Reshaping a minibinder against Immunity protein 50

The binder covered two exposed strand edges on Immunity protein 50 from Variovorax, along with the largely hydrophobic surface between them and the loops at either end.

Target sequence: MNASHRILNPQALLSLYGEFPHLNDSEIIEILLKRDEPKVSLKIMTNKKPKNTPAKWPQSYDVIYLGISFIGVKKMTASSWEHANIVDQFSIRDSEDSVSVRISCKKDFSIFIDCDWISVDSLVPGTIGGP

Starting binder, 66 residues: SLDVEADFDEEEGTLEVRIRLTDADGNVTDRVLRSSPDITAEVRVRNVLDDAGRLVPSAEIRIRPR

The predicted pose of the binder on its target:
Amino acid sequence: MNASHRILNPQALLSLYGEFPHLNDSEIIEILLKRDEPKVSLKIMTNKKPKNTPAKWPQSYDVIYLGISFIGVKKMTASSWEHANIVDQFSIRDSEDSVSVRISCKKDFSIFIDCDWISVDSLVPGTIGGP
Amino acid sequence: SLDVEADFDEEEGTLEVRIRLTDADGNVTDRVLRSSPDITAEVRVRNVLDDAGRLVPSAEIRIRPR
């Protein structure tokens, strides 16, 4: 994902990766829409290795689960969701008072979100198919 | 495949979600969800396992009073 001034807590990513990580080859595994905030949340499974691993993390893990929320959502489309939605590009475009997000996947799946802010909710190590 | 379109109207405080599911045979199921100020709504989209152990798209809708 590219840098944006509309990311509320950029240190959640910068402290682990030293930069905003490219999310190509990561997988989108969940979309959650909530009316009350209004909010859209994505759960993304990434294999991108961080530069700085927190001491609390296990010594071995397969992936990192990244939770990202889009706050003040005006519109969201998710087109052609399939059984495996592997990210090709994750693009963020700032405007004067909003942000547009476009995610394209290697097959036909794509997401568009028009919102006010982006929040990094969580980064959790995990094991695929794991015990 | 699954298609979702959501429009949030902040002036009215409403959410409209359109969900289209197209199965492997080309059969289409359409749903429209509209919330109101008295009703909160959540929509969760993910893949779940079917009886044959294959991952298929699922849209779970949860509606409750505020």

The binder's first strand paired with the target's backbone from K74 to W81, and its fourth strand did the same from I31 to R35. All structures and binding effects here were computational judgments of a modelled interface, not measurements.

The first step combined V4L and A6Q in the first strand with L55E in the fifth, and was predicted to leave binding about the same. Backbone pairing survived. L4 reached the target's I31 and A78, but positions 4 and 6 both stopped packing against its M76, suggesting an even trade. The starting design was retained.

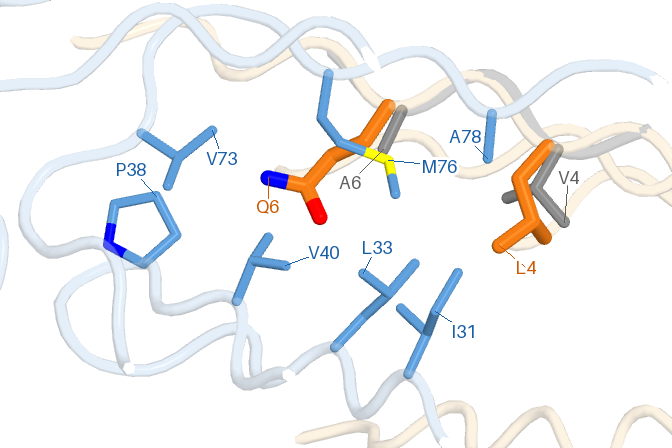
A6Q and V4L, with old side chains gray, new ones orange, and target residues including I31, M76 and A78 blue. In every panel, a dashed line is a polar contact in that particular model; the description keeps to bonds found in a majority of the models.

Next, V4I with the fourth-strand replacements E42H and V43L was expected to make little difference. I4 packed against target A78 instead of M76, and H42 added target L32. L43 lost its packing against target L33 but kept the backbone hydrogen bond. None was carried forward.

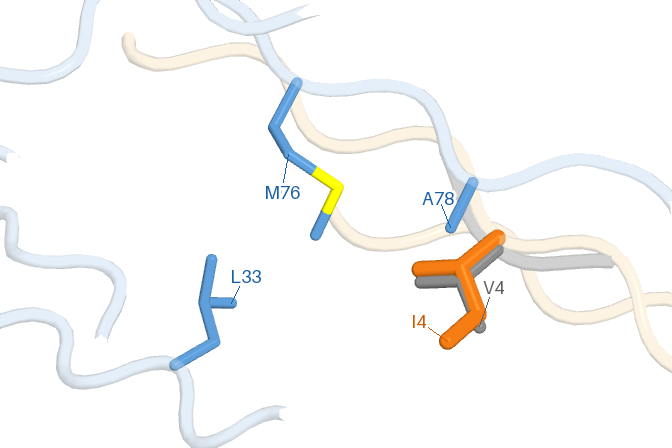
V4I beside target L33, M76 and A78.

E5D, in the first strand, was predicted to be neutral and was not kept. The shorter acid gave up a salt bridge to target K75 and hydrogen-bonded to target T77. The binder's D7 picked up the lysine, which may have compensated.

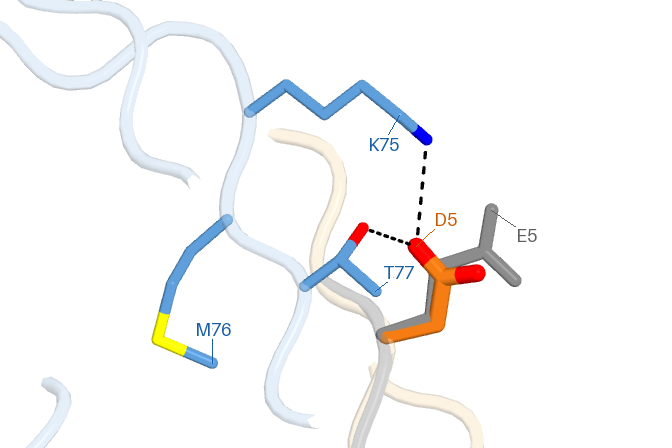
E5D with target K75, M76 and T77.

At the binder's N-terminus, S1M, L2Q and D3I together were expected to hurt. The original L2 and D3 had hydrogen-bonded to the target's backbone around S80 and W81. Those bonds disappeared, leaving Q2 against target S79 and its neighbours only grazing the surface. The end of the strand had probably come loose, and the set was dropped.

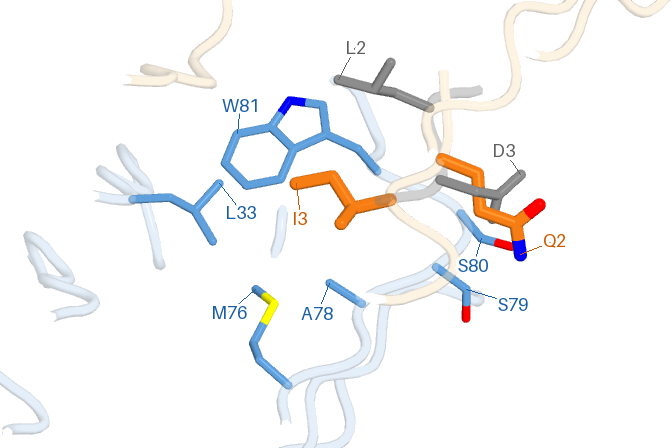
L2Q and D3I along target A78, S79, S80 and W81.

A variant carrying L2Y, A6K, E42M and R66Y was predicted to bind far worse and was discarded. It altered both pairing strands and the terminal arginine that had formed a salt bridge with target D36. The binder could no longer be placed reliably, so there were no new contacts to show which replacement mattered.

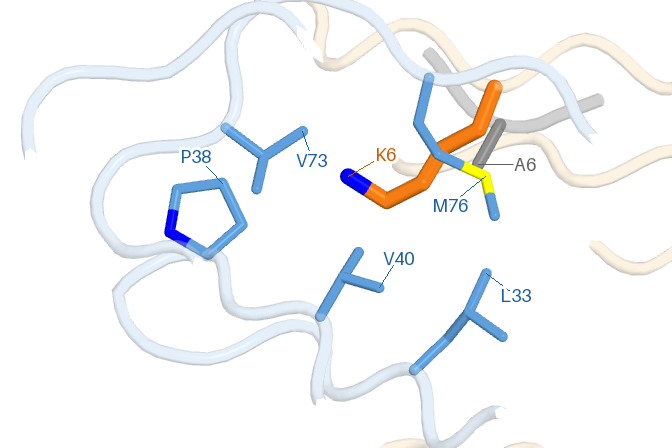
A6K with target L33, V40, V73 and M76.

F8W, alone in the first strand, was expected to help. Phenylalanine had rested against the target's P38, V40, V73 and K74. Tryptophan kept these, extended to target L33, R35, K75 and M76, and hydrogen-bonded to the backbone of target K34. The larger ring probably filled the space between the two edges better, while its NH offered a donor that phenylalanine lacks. This became the best design so far.

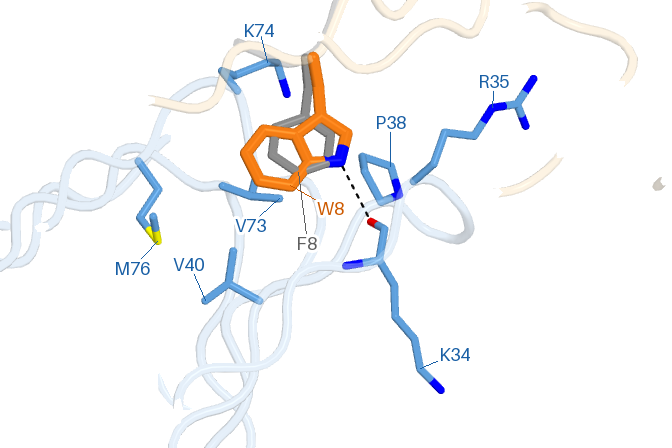
F8W among target K34, R35, P38, V40, V73, K74 and M76.

The following step combined L15F and V17A in the second strand, S36D in a loop and I39Q in the fourth strand, and the result was predicted to bind better. L15 had lain against target R35; F15 also covered target L33, which the shortened residue 17 no longer reached. Q39 gained a hydrogen bond to the same arginine through its backbone. Either gain could have contributed, and all four replacements were carried forward.

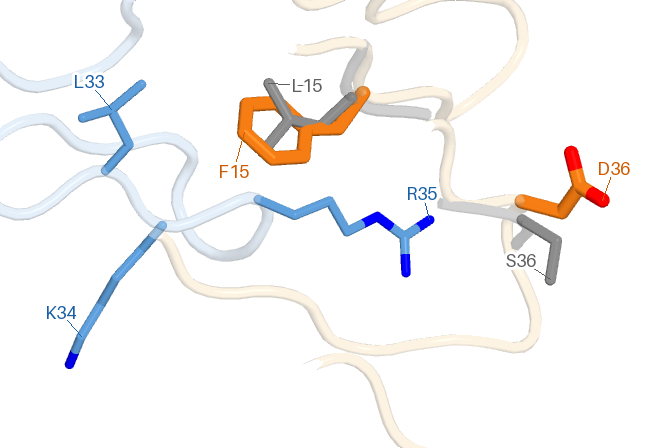
L15F and S36D near target L33, K34 and R35.

D3E with the loop replacements D36S and P37G was expected to have little effect. E3 added contacts with target S79 and S80, whereas G37 lost the backbone hydrogen bond that proline had made to target R35. These changes may have cancelled, and the best design so far stood.

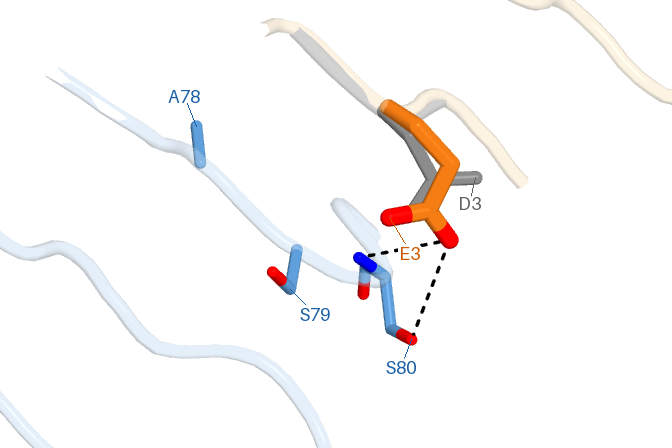
D3E beside target A78, S79 and S80.

With S35A in its third strand, the binder was predicted to bind about as well as before. Serine and alanine each only brushed target R35, so the hydroxyl seemed dispensable. Serine stayed for the next step.

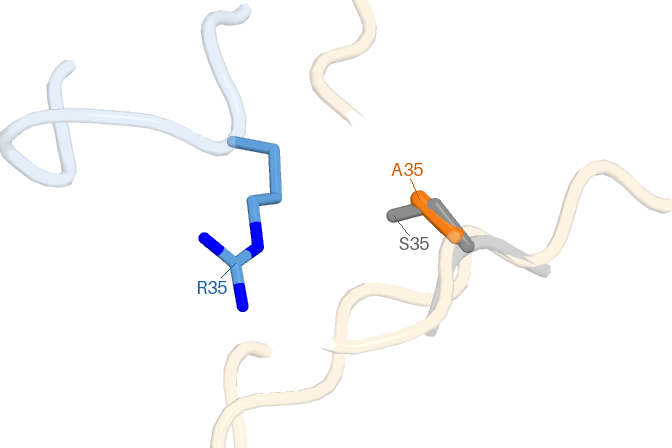
S35A next to target R35.

D3E, V4I, W8F and F15L together were expected to hurt, and were not adopted. F8 lacked the hydrogen bond to target K34 and the packing against target K75 and M76, while L15 fell short of target L33. Because D3E and V4I had each appeared in neutral steps, the smaller side chains at 8 and 15 were the likelier cause.

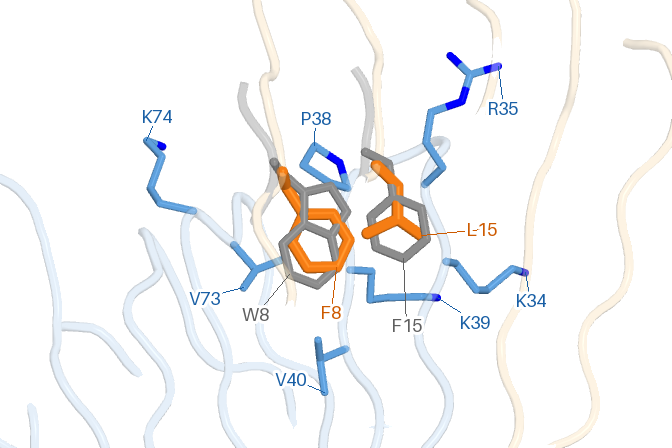
W8F and F15L with target K34, R35, P38, V40 and V73.

The combination of E5T, W8Q, S35W and N47M was predicted to bind worse. Of the tryptophan's target partners, Q8 held only K74. In the fourth strand, M47 still lay against target W81 and H83 but lost asparagine's hydrogen bonds to that region. Both losses plausibly mattered, and the variant was set aside.

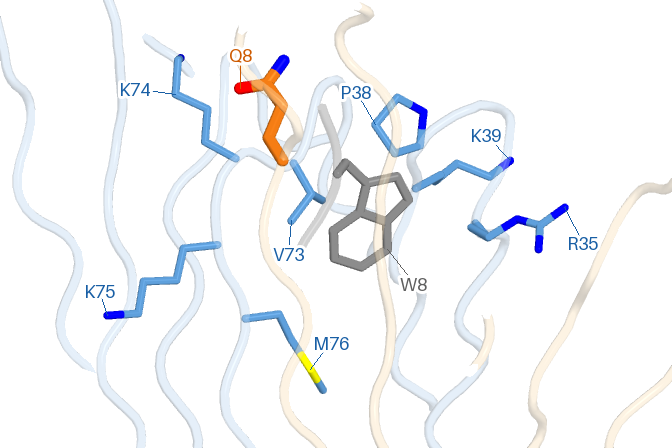
W8Q with target R35, P38, V73, K74 and M76.

R44F, a single replacement in the fourth strand, was expected to hurt greatly and was rejected. Arginine had stretched across target L32 and E30, forming a salt bridge with the glutamate. With phenylalanine, no dependable binding arrangement emerged. A ring can pack but supplies no charge, so the lost ion pair was a reasonable explanation.

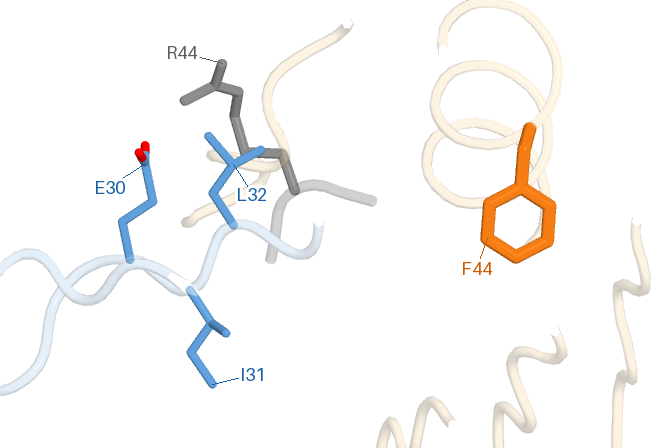
R44F, laid onto the earlier design's pose, beside target E30, I31 and L32.

E10R, in the loop after the first strand, was predicted to change little. Glutamate had made no lasting contact, whereas arginine formed a salt bridge with target D116 and a hydrogen bond to the backbone of target G72. It also approached the positive target K74, perhaps offsetting those gains. It was not kept.

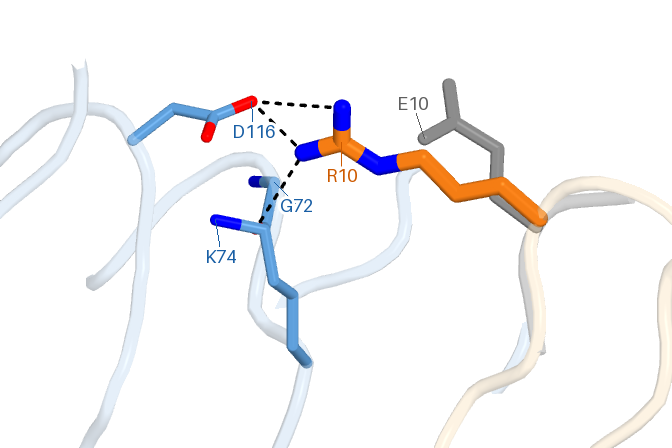
E10R near target G72, K74 and D116.

S35A, P37A and T40H together were expected to help. In the fourth strand, H40 preserved threonine's hydrogen bond to target D36 and added packing against it, although the binder's R66 lost its salt bridge there. The binder's V4 also regained contact with target M76. Neither alanine changed its contacts, which made histidine a plausible but unproven source of the gain. All three entered the best design so far.

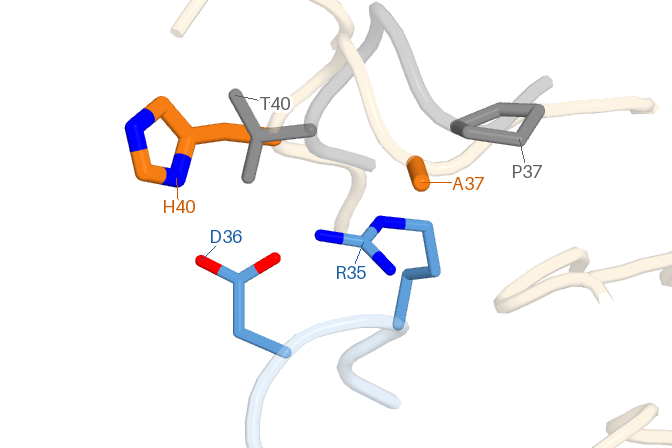
T40H and P37A beside target R35 and D36.

With A6V, A41S, R44G and R66Q, the binder was predicted to bind far worse. Glycine removed the salt bridge to target E30 and the packing against target L32, echoing the earlier replacement at 44. V6 pressed against target L33 and M76, while W8 lost its contact with that leucine and its bond to target K34. Either disturbance could have been costly, and nothing was kept.

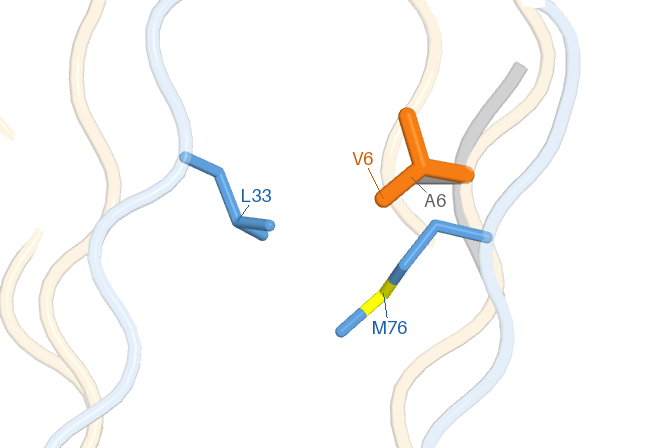
A6V with target L33 and M76.

A6W, V43Y and R66Q were expected to hurt greatly and were also left behind. Y43 kept valine's contacts, but W6 settled against target L33 and M76, and W8 again lost its hold on target L33 and K34. With R44 intact this time, the pattern suggested that a larger residue 6 crowded W8. However, R66Q was common to both steps and could not be excluded.

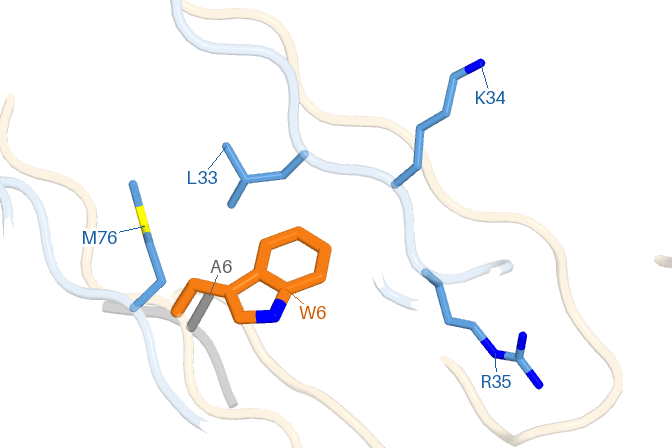
A6W among target L33, K34, R35 and M76.

A variant with D7Q, W8D, F15Y and V45F was predicted to bind far worse and was not retained. D8 lost most of the tryptophan's packing and put a charge beside a hydrophobic patch, probably a poor match. Q7 gave up the salt bridge to target K75, Y15 left target L33, and F45 moved from target W81 to I31 and L33, so the cause may have been shared.

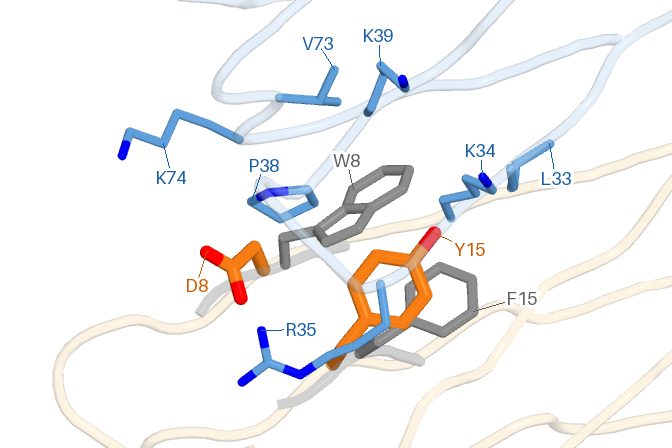
W8D and F15Y with target L33, R35, P38, V73 and K74.

The best design overall carried F8W, L15F, V17A, S35A, S36D, P37A, I39Q and T40H, and was predicted to bind far better than the start, with a confidently modelled interface.

Its sequence: SLDVEADWDEEEGTFEARIRLTDADGNVTDRVLRADADQHAEVRVRNVLDDAGRLVPSAEIRIRPR

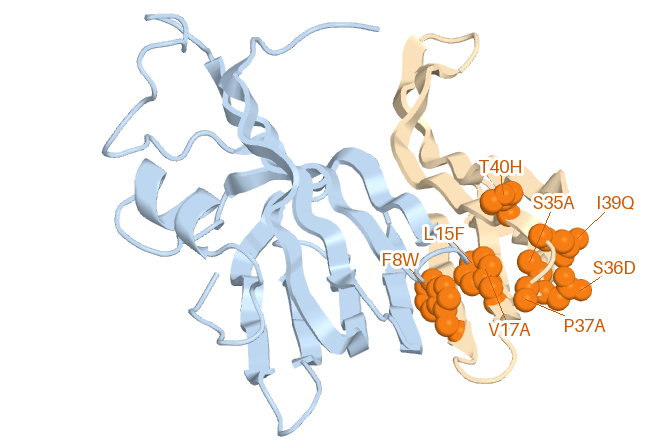
The whole final complex, with the target pale blue, the binder pale orange, and side chains that differ from the start as orange spheres.

The predictions favored a binder that paired with both target edges, through positions 2 to 8 and 41 to 45, and filled the space between them. The clearest side-chain preferences, each tested alone, were tryptophan at 8 for the hydrophobic patch and arginine at 44 opposite target E30. Combined steps gave weaker support to phenylalanine at 15 over target L33 and R35, histidine at 40 against target D36, and a hydrogen-bonding asparagine at 47.

The predictions argued against a smaller or charged residue at 8, removing the arginine at 44, and loosening the N-terminal pairing. With W8 present, a small alanine at 6 appeared safest. Every variant that replaced R66 was predicted to bind far worse, though that position was never tested alone. The extra salt bridge at position 10 brought no expected benefit.